# A nanobody against a clostridial phage head-tail adaptor

The starting design was a nanobody (VHH) modelled against the strands and an adjoining loop of a phage head-tail adaptor from Clostridium. Every structure described here, and every gain, loss or lack of effect, was computed rather than measured.

Target sequence: MPRVDNFKIQAHEFRAPIEIQRADIEDDEDNIPTYSNWQTLLKTKARVKTNKDDEEAMLQGEGDIIIKTFTIRARKDITIRKSDRIVYKNKIFDIKSVEDVQEKGIFIVIKGEYRGLDINEYSD

Starting nanobody: EVQLVESGGGLVQAGGSLGLSCSASGLILGLYSNGWYRQAPGKQREFVARILPNGDTYYADTVKGRFTISRDNAKNTVYLQMNSLKPEDTAVYYCSSKPSLSKTYWGQGTLVTVSS

Co-folded model of the target and the binder:
């Protein structure tokens, strides 16, 4: 039977700097949600890899969509949400899924999707 | 300077389809909530559709199942595909981009006329 404890990741693999950002999500005057005020939730280091199967599926469609998997150490004080976003190498990745690895609360795996948006207007 | 420019409006028969587009300059649409509103003669402007930065979409009840909002970030453009059009869909359609609760940029509008 497979062991739930077989997941291994070495400390040196967490080397890519990423920023996770959270926006306020508020209803406007029409009672429809909108995003505002993106702020840094967490700056951390991640293992980053490209999921080959997801990348192949996206390359069969229109446009240049990049899917990456970010693994970070879990934080007890912070829960990552699908409405959050990741900035990695000045690229904005929309969070598609968040998974607690083996439900142990030690590592979080985040699937992010880049759709051609770079972060550069907030610093100017 | 921020500019939103709608196109694709025109005359179409009831039951027909029409695609609207909205191109932006001076802002990156994919960073914000984007939407479509419409205003028929003698009526208040009303919500039609919205797409959030994460891709979630919202529609007015009167258009659900018939209209689809989408966005192409590479072209900095948001779209409204309108199917099964009815005469009551006749209106000037406005593109919007909403950076915050208190700020909305508007286009100049494009007229859609649906004839019976």

Residues are numbered sequentially along each chain, without an antibody numbering scheme.

Most of the interface lay along target residues E26 to Y35, an acidic stretch followed by a more hydrophobic one. In the binder's CDR2, R50 formed a salt bridge with target D28, while L52, P53, N54 and Y58 together covered target I32, P33 and Y35. In CDR3, K98 paired with target E29, and L101 lay against target E26, D28 and T34. CDR1 supplied hydrogen bonds from S33 and a contact from L31 to target I92. The framework took part too, with Y37 hydrogen-bonded to target D30 and F47 resting on target I32.

## 1. I28→G

Binder I28, in CDR1, only grazed target L117. The variant with glycine was predicted to bind better and became the working design. G28 itself merely brushed target R115, but binder Y32 now met target L117, and binder P99 met target Y122. Removing the side chain may have let the neighbouring loops settle closer.

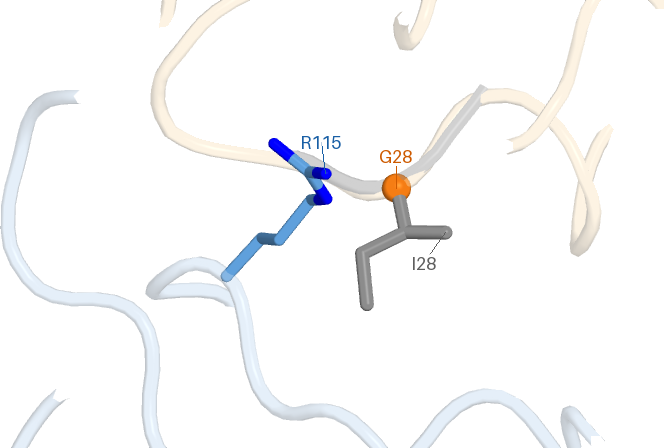
I28→G near target R115, with the old binder laid onto the new pose, the old side chain gray, the new residue orange and target residues blue. Throughout, dashed lines are the polar contacts of just the one model drawn; the text counts only contacts that most of the models share.

## 2. G26→A

Binder G26 sat at the fringe of the interface, just within reach of target R115, G116 and L117. Alanine was predicted to be tolerated, without benefit, and was not kept. It made no lasting target contact, so its methyl group probably had little to contribute.

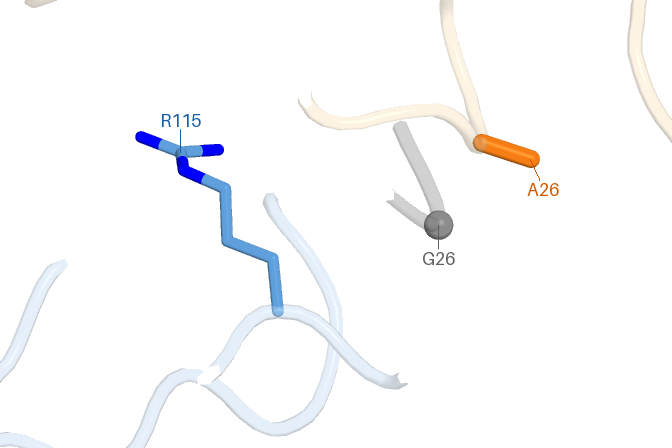
G26→A beside target R115.

## 3. G26→V

The same glycine, skirting target R115 to L117, was replaced with branched valine. Predicted binding was essentially unchanged, and G26 stayed. Valine only grazed target R115, and binder N76 lost its packing against that arginine, apparently at little net cost.

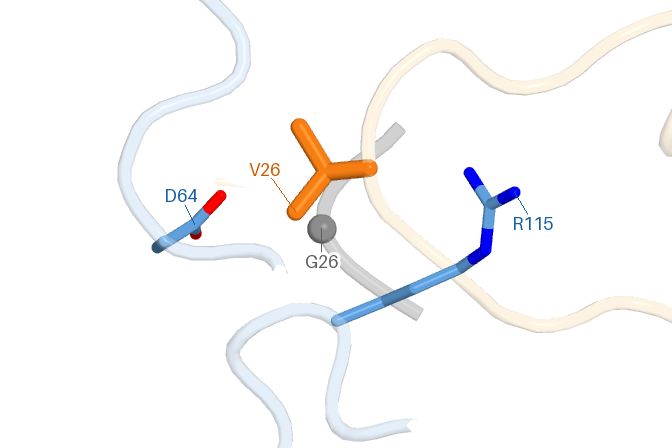
G26→V with target D64 and R115.

## 4. Y58→R

The ring of binder Y58 rested on target I32 and P33. Arginine was predicted to be neutral, so tyrosine remained. R58 still lay against target I32, though no longer P33. Binder Y32 gained contact with target Y35, and binder Y37 and F47 with target D30, while binder S33 released target T34 and binder L31 left target R85. Arginine's long aliphatic stem plausibly stood in for part of the ring.

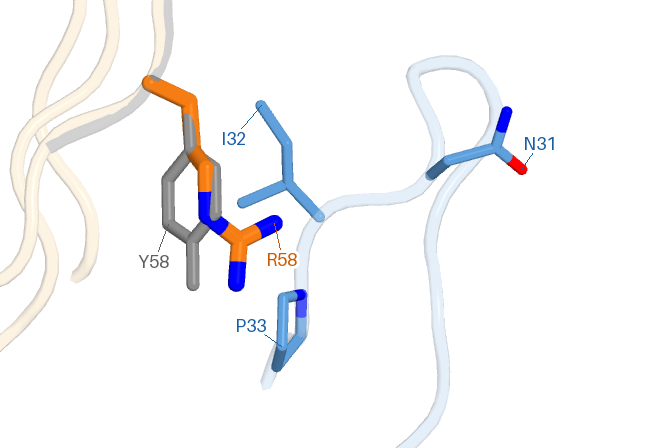
Y58→R with target N31, I32 and P33, the old binder laid onto the new pose.

## 5. L27→I + R50→K + Y58→N

Binder L27 shared a backbone hydrogen bond with target R115, and binder Y58 covered target I32 and P33. Binder R50 paired with target D28, leaned on I32 and hydrogen-bonded to the backbone of I32 and P33. Together, the mutations were predicted to be severely damaging and were dropped. The variant could not be placed reliably, leaving no new contacts to interpret. Lysine keeps arginine's charge but lacks its broad hydrogen-bonding group, a possible liability that this combination did not isolate.

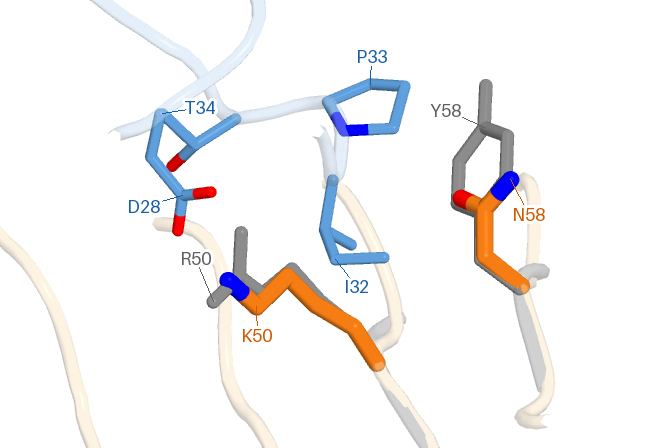
R50→K and Y58→N with target D28, I32, P33 and T34, the variant laid onto the earlier design's pose.

## 6. G26→S

A small polar side chain went in at binder G26, which lightly touched target R115 to L117. The variant was predicted to bind about as well as the working design, which stood. Serine only brushed target R115. Like alanine and valine, it seemed too peripheral to matter.

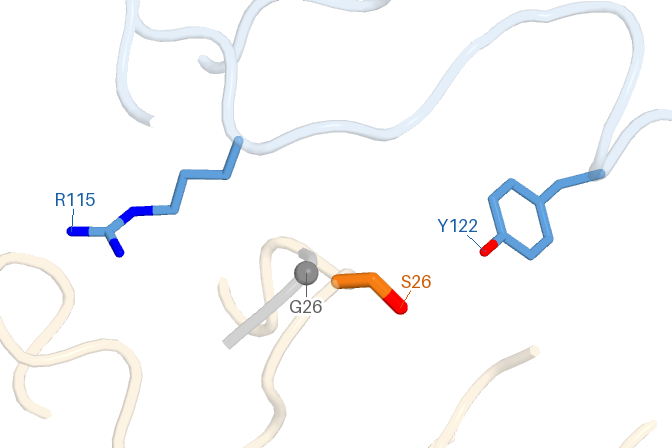
G26→S with target R115 and Y122.

## 7. L101→P

In the working design, CDR3 residue L101 lay across target E26, D28 and S36. Proline was predicted to be tolerated but offered no advantage and was not adopted. It contacted target D28, T34 and S36, and binder K98 gained a salt bridge to target D28. A compact aliphatic ring apparently served this surface about as well as leucine.

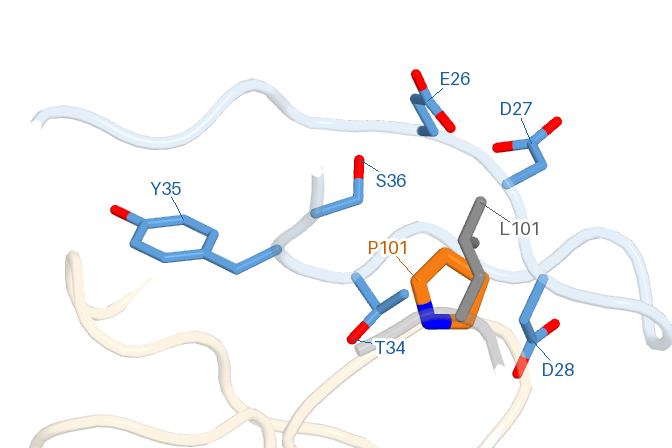
L101→P among target E26, D28, T34 and S36.

## 8. L27→F + L31→W + L101→E

Binder L27 held target R115 through its backbone, binder L31 lay on target R85 and D94, and binder L101 covered target E26, D28 and S36. The combination was predicted to diminish binding and was set aside.

W31 reached target S83 and hydrogen-bonded to D94, but F27 lost the backbone bond, and E101 brought a negative charge close to target E26. Contacts from binder N76 to target R115 and binder P99 to target Y122 also disappeared. Charge repulsion and a looser hold near target R115 may both have contributed.

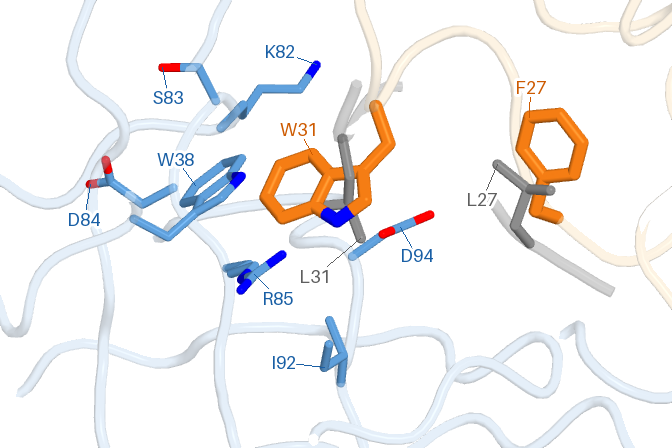
L31→W and L27→F with target residues including W38, S83, R85 and D94.

## 9. L52→Y

Binder L52 nestled among target I25, P33, T34 and Y35. With tyrosine there, the nanobody was predicted to bind worse, and leucine was retained. No dependable bound arrangement emerged, so contacts could not explain the result. The longer, rigid side chain may have fitted poorly where leucine was already well surrounded.

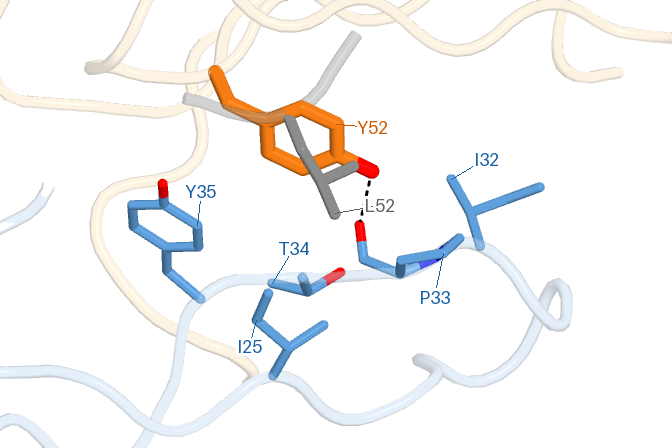
L52→Y amid target I25, I32, P33, T34 and Y35.

## 10. G26→P + G28→A + S100→L

These binder residues made only glancing contacts: G26 with target R115 to L117, G28 with target R115, and S100 with target Y35. The variant was predicted to bind far worse and was discarded. Its position on the target was uncertain. Proline and alanine restrict a backbone more than glycine does, and leucine needs more room than serine, so altered loop shapes were a possible cause, though no single mutation could be blamed.

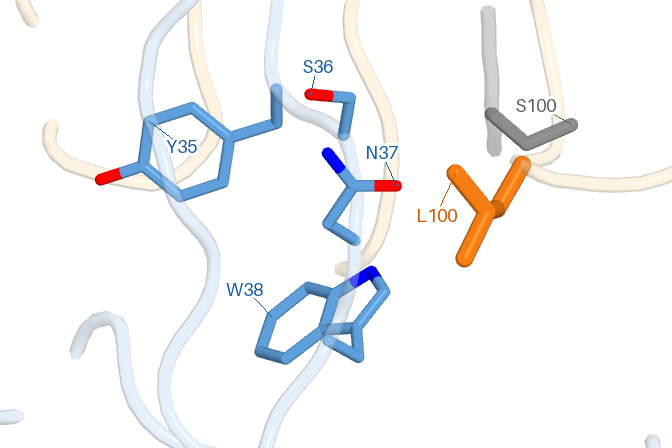
S100→L beside target Y35, S36, N37 and W38.

## 11. Y58→N

Binder Y58, lying over target I32 and P33, was now changed to asparagine alone. The mutation was predicted to diminish binding sharply, and tyrosine stayed. The modelling gave no trustworthy placement. Since arginine had been tolerated, the position probably needed a side chain long enough to cover this hydrophobic patch, whether aromatic or not. This mutation could also have been enough to account for the loss in variant 5.

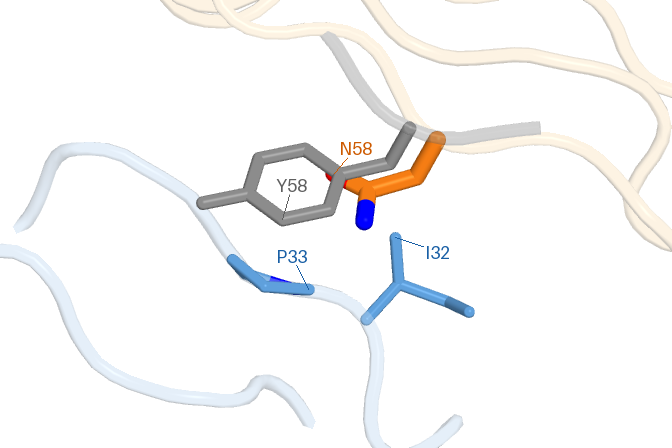
Y58→N next to target I32 and P33.

## 12. L101→F

Phenylalanine replaced binder L101, which spanned target E26, D28 and S36. This was predicted to be damaging and was not carried forward. Of those partners, F101 kept only S36. Binder Y32 gained contact with target W38, but binder K98 lost its packing on target D28, and binder N54 its backbone hydrogen bond to target Y35. Given proline's neutrality, a compact shape seemed to matter more than added hydrophobic area.

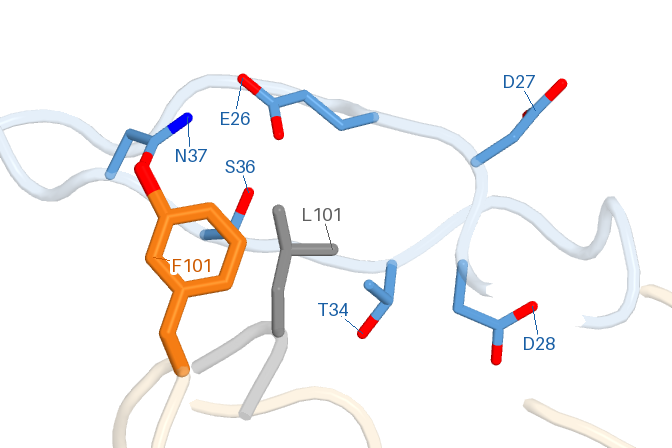
L101→F with target residues including E26, D28, T34 and S36.

## 13. P99→I

Binder P99, in CDR3, rested against target Y122. Isoleucine was predicted to boost binding and joined G28 in the working design. I99 lay against target L117 instead, and binder K98 gained a salt bridge with target D28, although binder L101 left target E26. New hydrophobic packing and a less constrained backbone may have helped. The salt bridge alone was an unlikely explanation, having also appeared in the neutral variant 7.

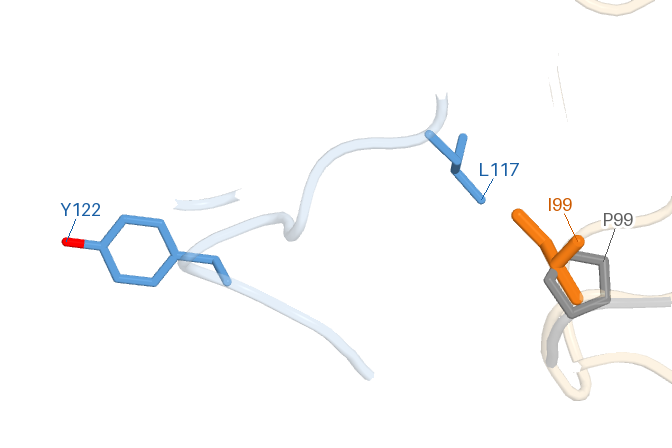
P99→I with target L117 and Y122.

## 14. L31→N + R50→V + L101→Y

Binder L31 contacted target R85 and D94, and binder L101 contacted target D28 and S36. Binder R50 supplied its salt bridge to target D28 and hydrogen bonds to the I32 and P33 backbone. This variant was predicted to bind much worse and was rejected.

V50 still touched target I32 but lost all those polar links. N31 hydrogen-bonded to target D94, and Y101 made backbone hydrogen bonds with target S36 and D124. Other bonds formed elsewhere, but binder L27, Y37 and L52 lost links to target R115, D30 and Y35, respectively. Losing the arginine was a plausible cause, although it was never tested alone.

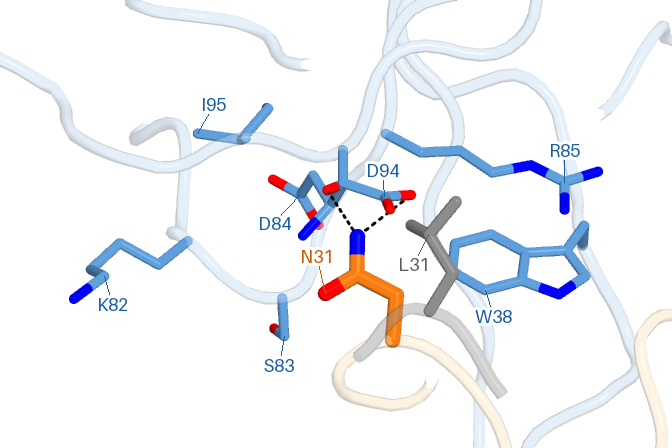
L31→N with target residues including W38, S83, R85 and D94.

## 15. G28→I + S33→G + N34→D

In CDR1, G28 grazed target R115 and N34 had no steady target contact. Binder S33 lay against target T34 and hydrogen-bonded to it and to the backbone of target Y35. The mutations, which included a return to the original isoleucine, were predicted to be advantageous, and all entered the working design.

The nanobody shifted on the target. I28 now lay against target R115 and G116, while G33 scarcely reached target T34 and D34 had no steady partner. Binder L27 met target Y122, and binder L29 and L31 gained backbone hydrogen bonds to target R115 and W38. In exchange, binder L27, L31 and Y32 gave up links to target R115, D94 and L117, respectively. A reseated CDR1 may have made isoleucine useful where its removal had earlier been favored, but the individual contributions could not be separated.

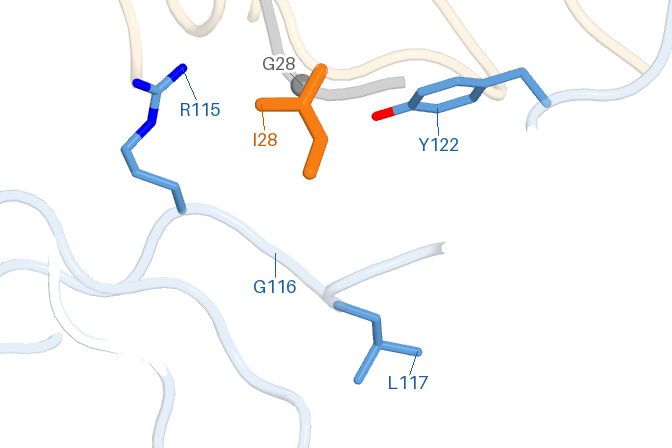
G28→I with target R115, G116, L117 and Y122, the old binder laid onto the new pose.

## 16. L52→Y

In the shifted pose, binder L52 still sat on target P33, T34 and Y35. Tyrosine was predicted to be strongly damaging here, and the working design was unchanged. Y52 kept those partners and added a hydrogen bond to the backbone of target P33. Binder N54 traded packing on target Y35 for a hydrogen bond and reached target S83, and binder Y58 regained target I32. However, binder K98 left target T34, and binder Y105 lost its hydrogen bond to the backbone of target Y122. The local contacts did not explain so large a loss; accommodating the ring may have strained the wider interface.

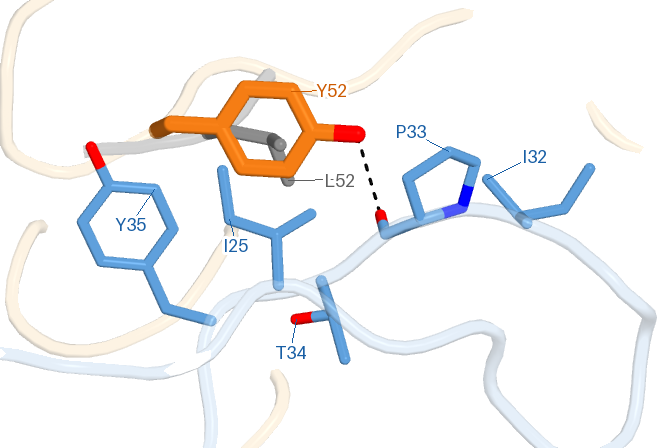
L52→Y with target I25, I32, P33, T34 and Y35.

## The final design and what the target wants

The best design was variant 15: EVQLVESGGGLVQAGGSLGLSCSASGLILGLYGDGWYRQAPGKQREFVARILPNGDTYYADTVKGRFTISRDNAKNTVYLQMNSLKPEDTAVYYCSSKISLSKTYWGQGTLVTVSS

It differed from the start by S33→G + N34→D + P99→I, position 28 having returned to isoleucine. It was predicted to bind far better than the starting design, with moderate confidence in the modelled interface.

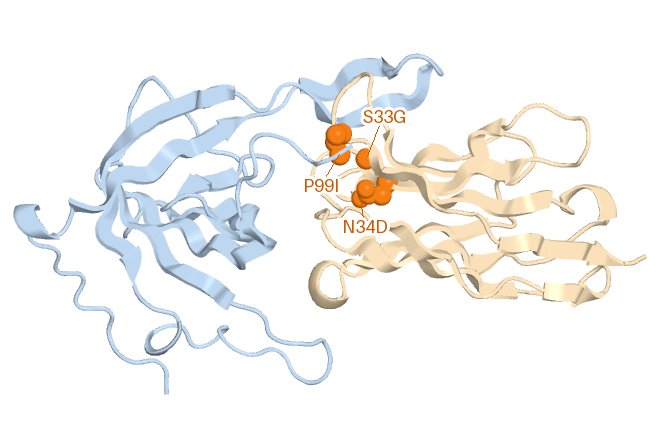
The final complex, with the target pale blue, the binder pale orange and side chains that differ from the start as orange spheres.

The predictions favored positive charge facing the target's acidic stretch. Binder R50 and K98 engaged target D28, K98 also paired with target E29, and binder Y37 hydrogen-bonded to target D30. Over target I32 to Y35, they favored closely fitted packing, with leucine at binder position 52 and a long side chain, tyrosine or arginine, at 58. Binder position 101 suited aliphatic leucine or proline.

They also favored a hold on the target's C-terminal region. Isoleucine was preferred to proline at binder position 99, and in the final pose it joined binder V2, L27 and Y105 around target Y122, while binder K103 paired with target D124. In CDR1, I28, G33 and D34 were favored as a set, whereas position 26 was indifferent to alanine, valine or serine.

The predictions argued against tyrosine at binder position 52, short polar asparagine at 58 and phenylalanine at 101. Less certainly, because the evidence came from combined mutations, they disfavored replacing binder R50, placing an acid beside target E26, and stiffening CDR1 while enlarging binder residue 100.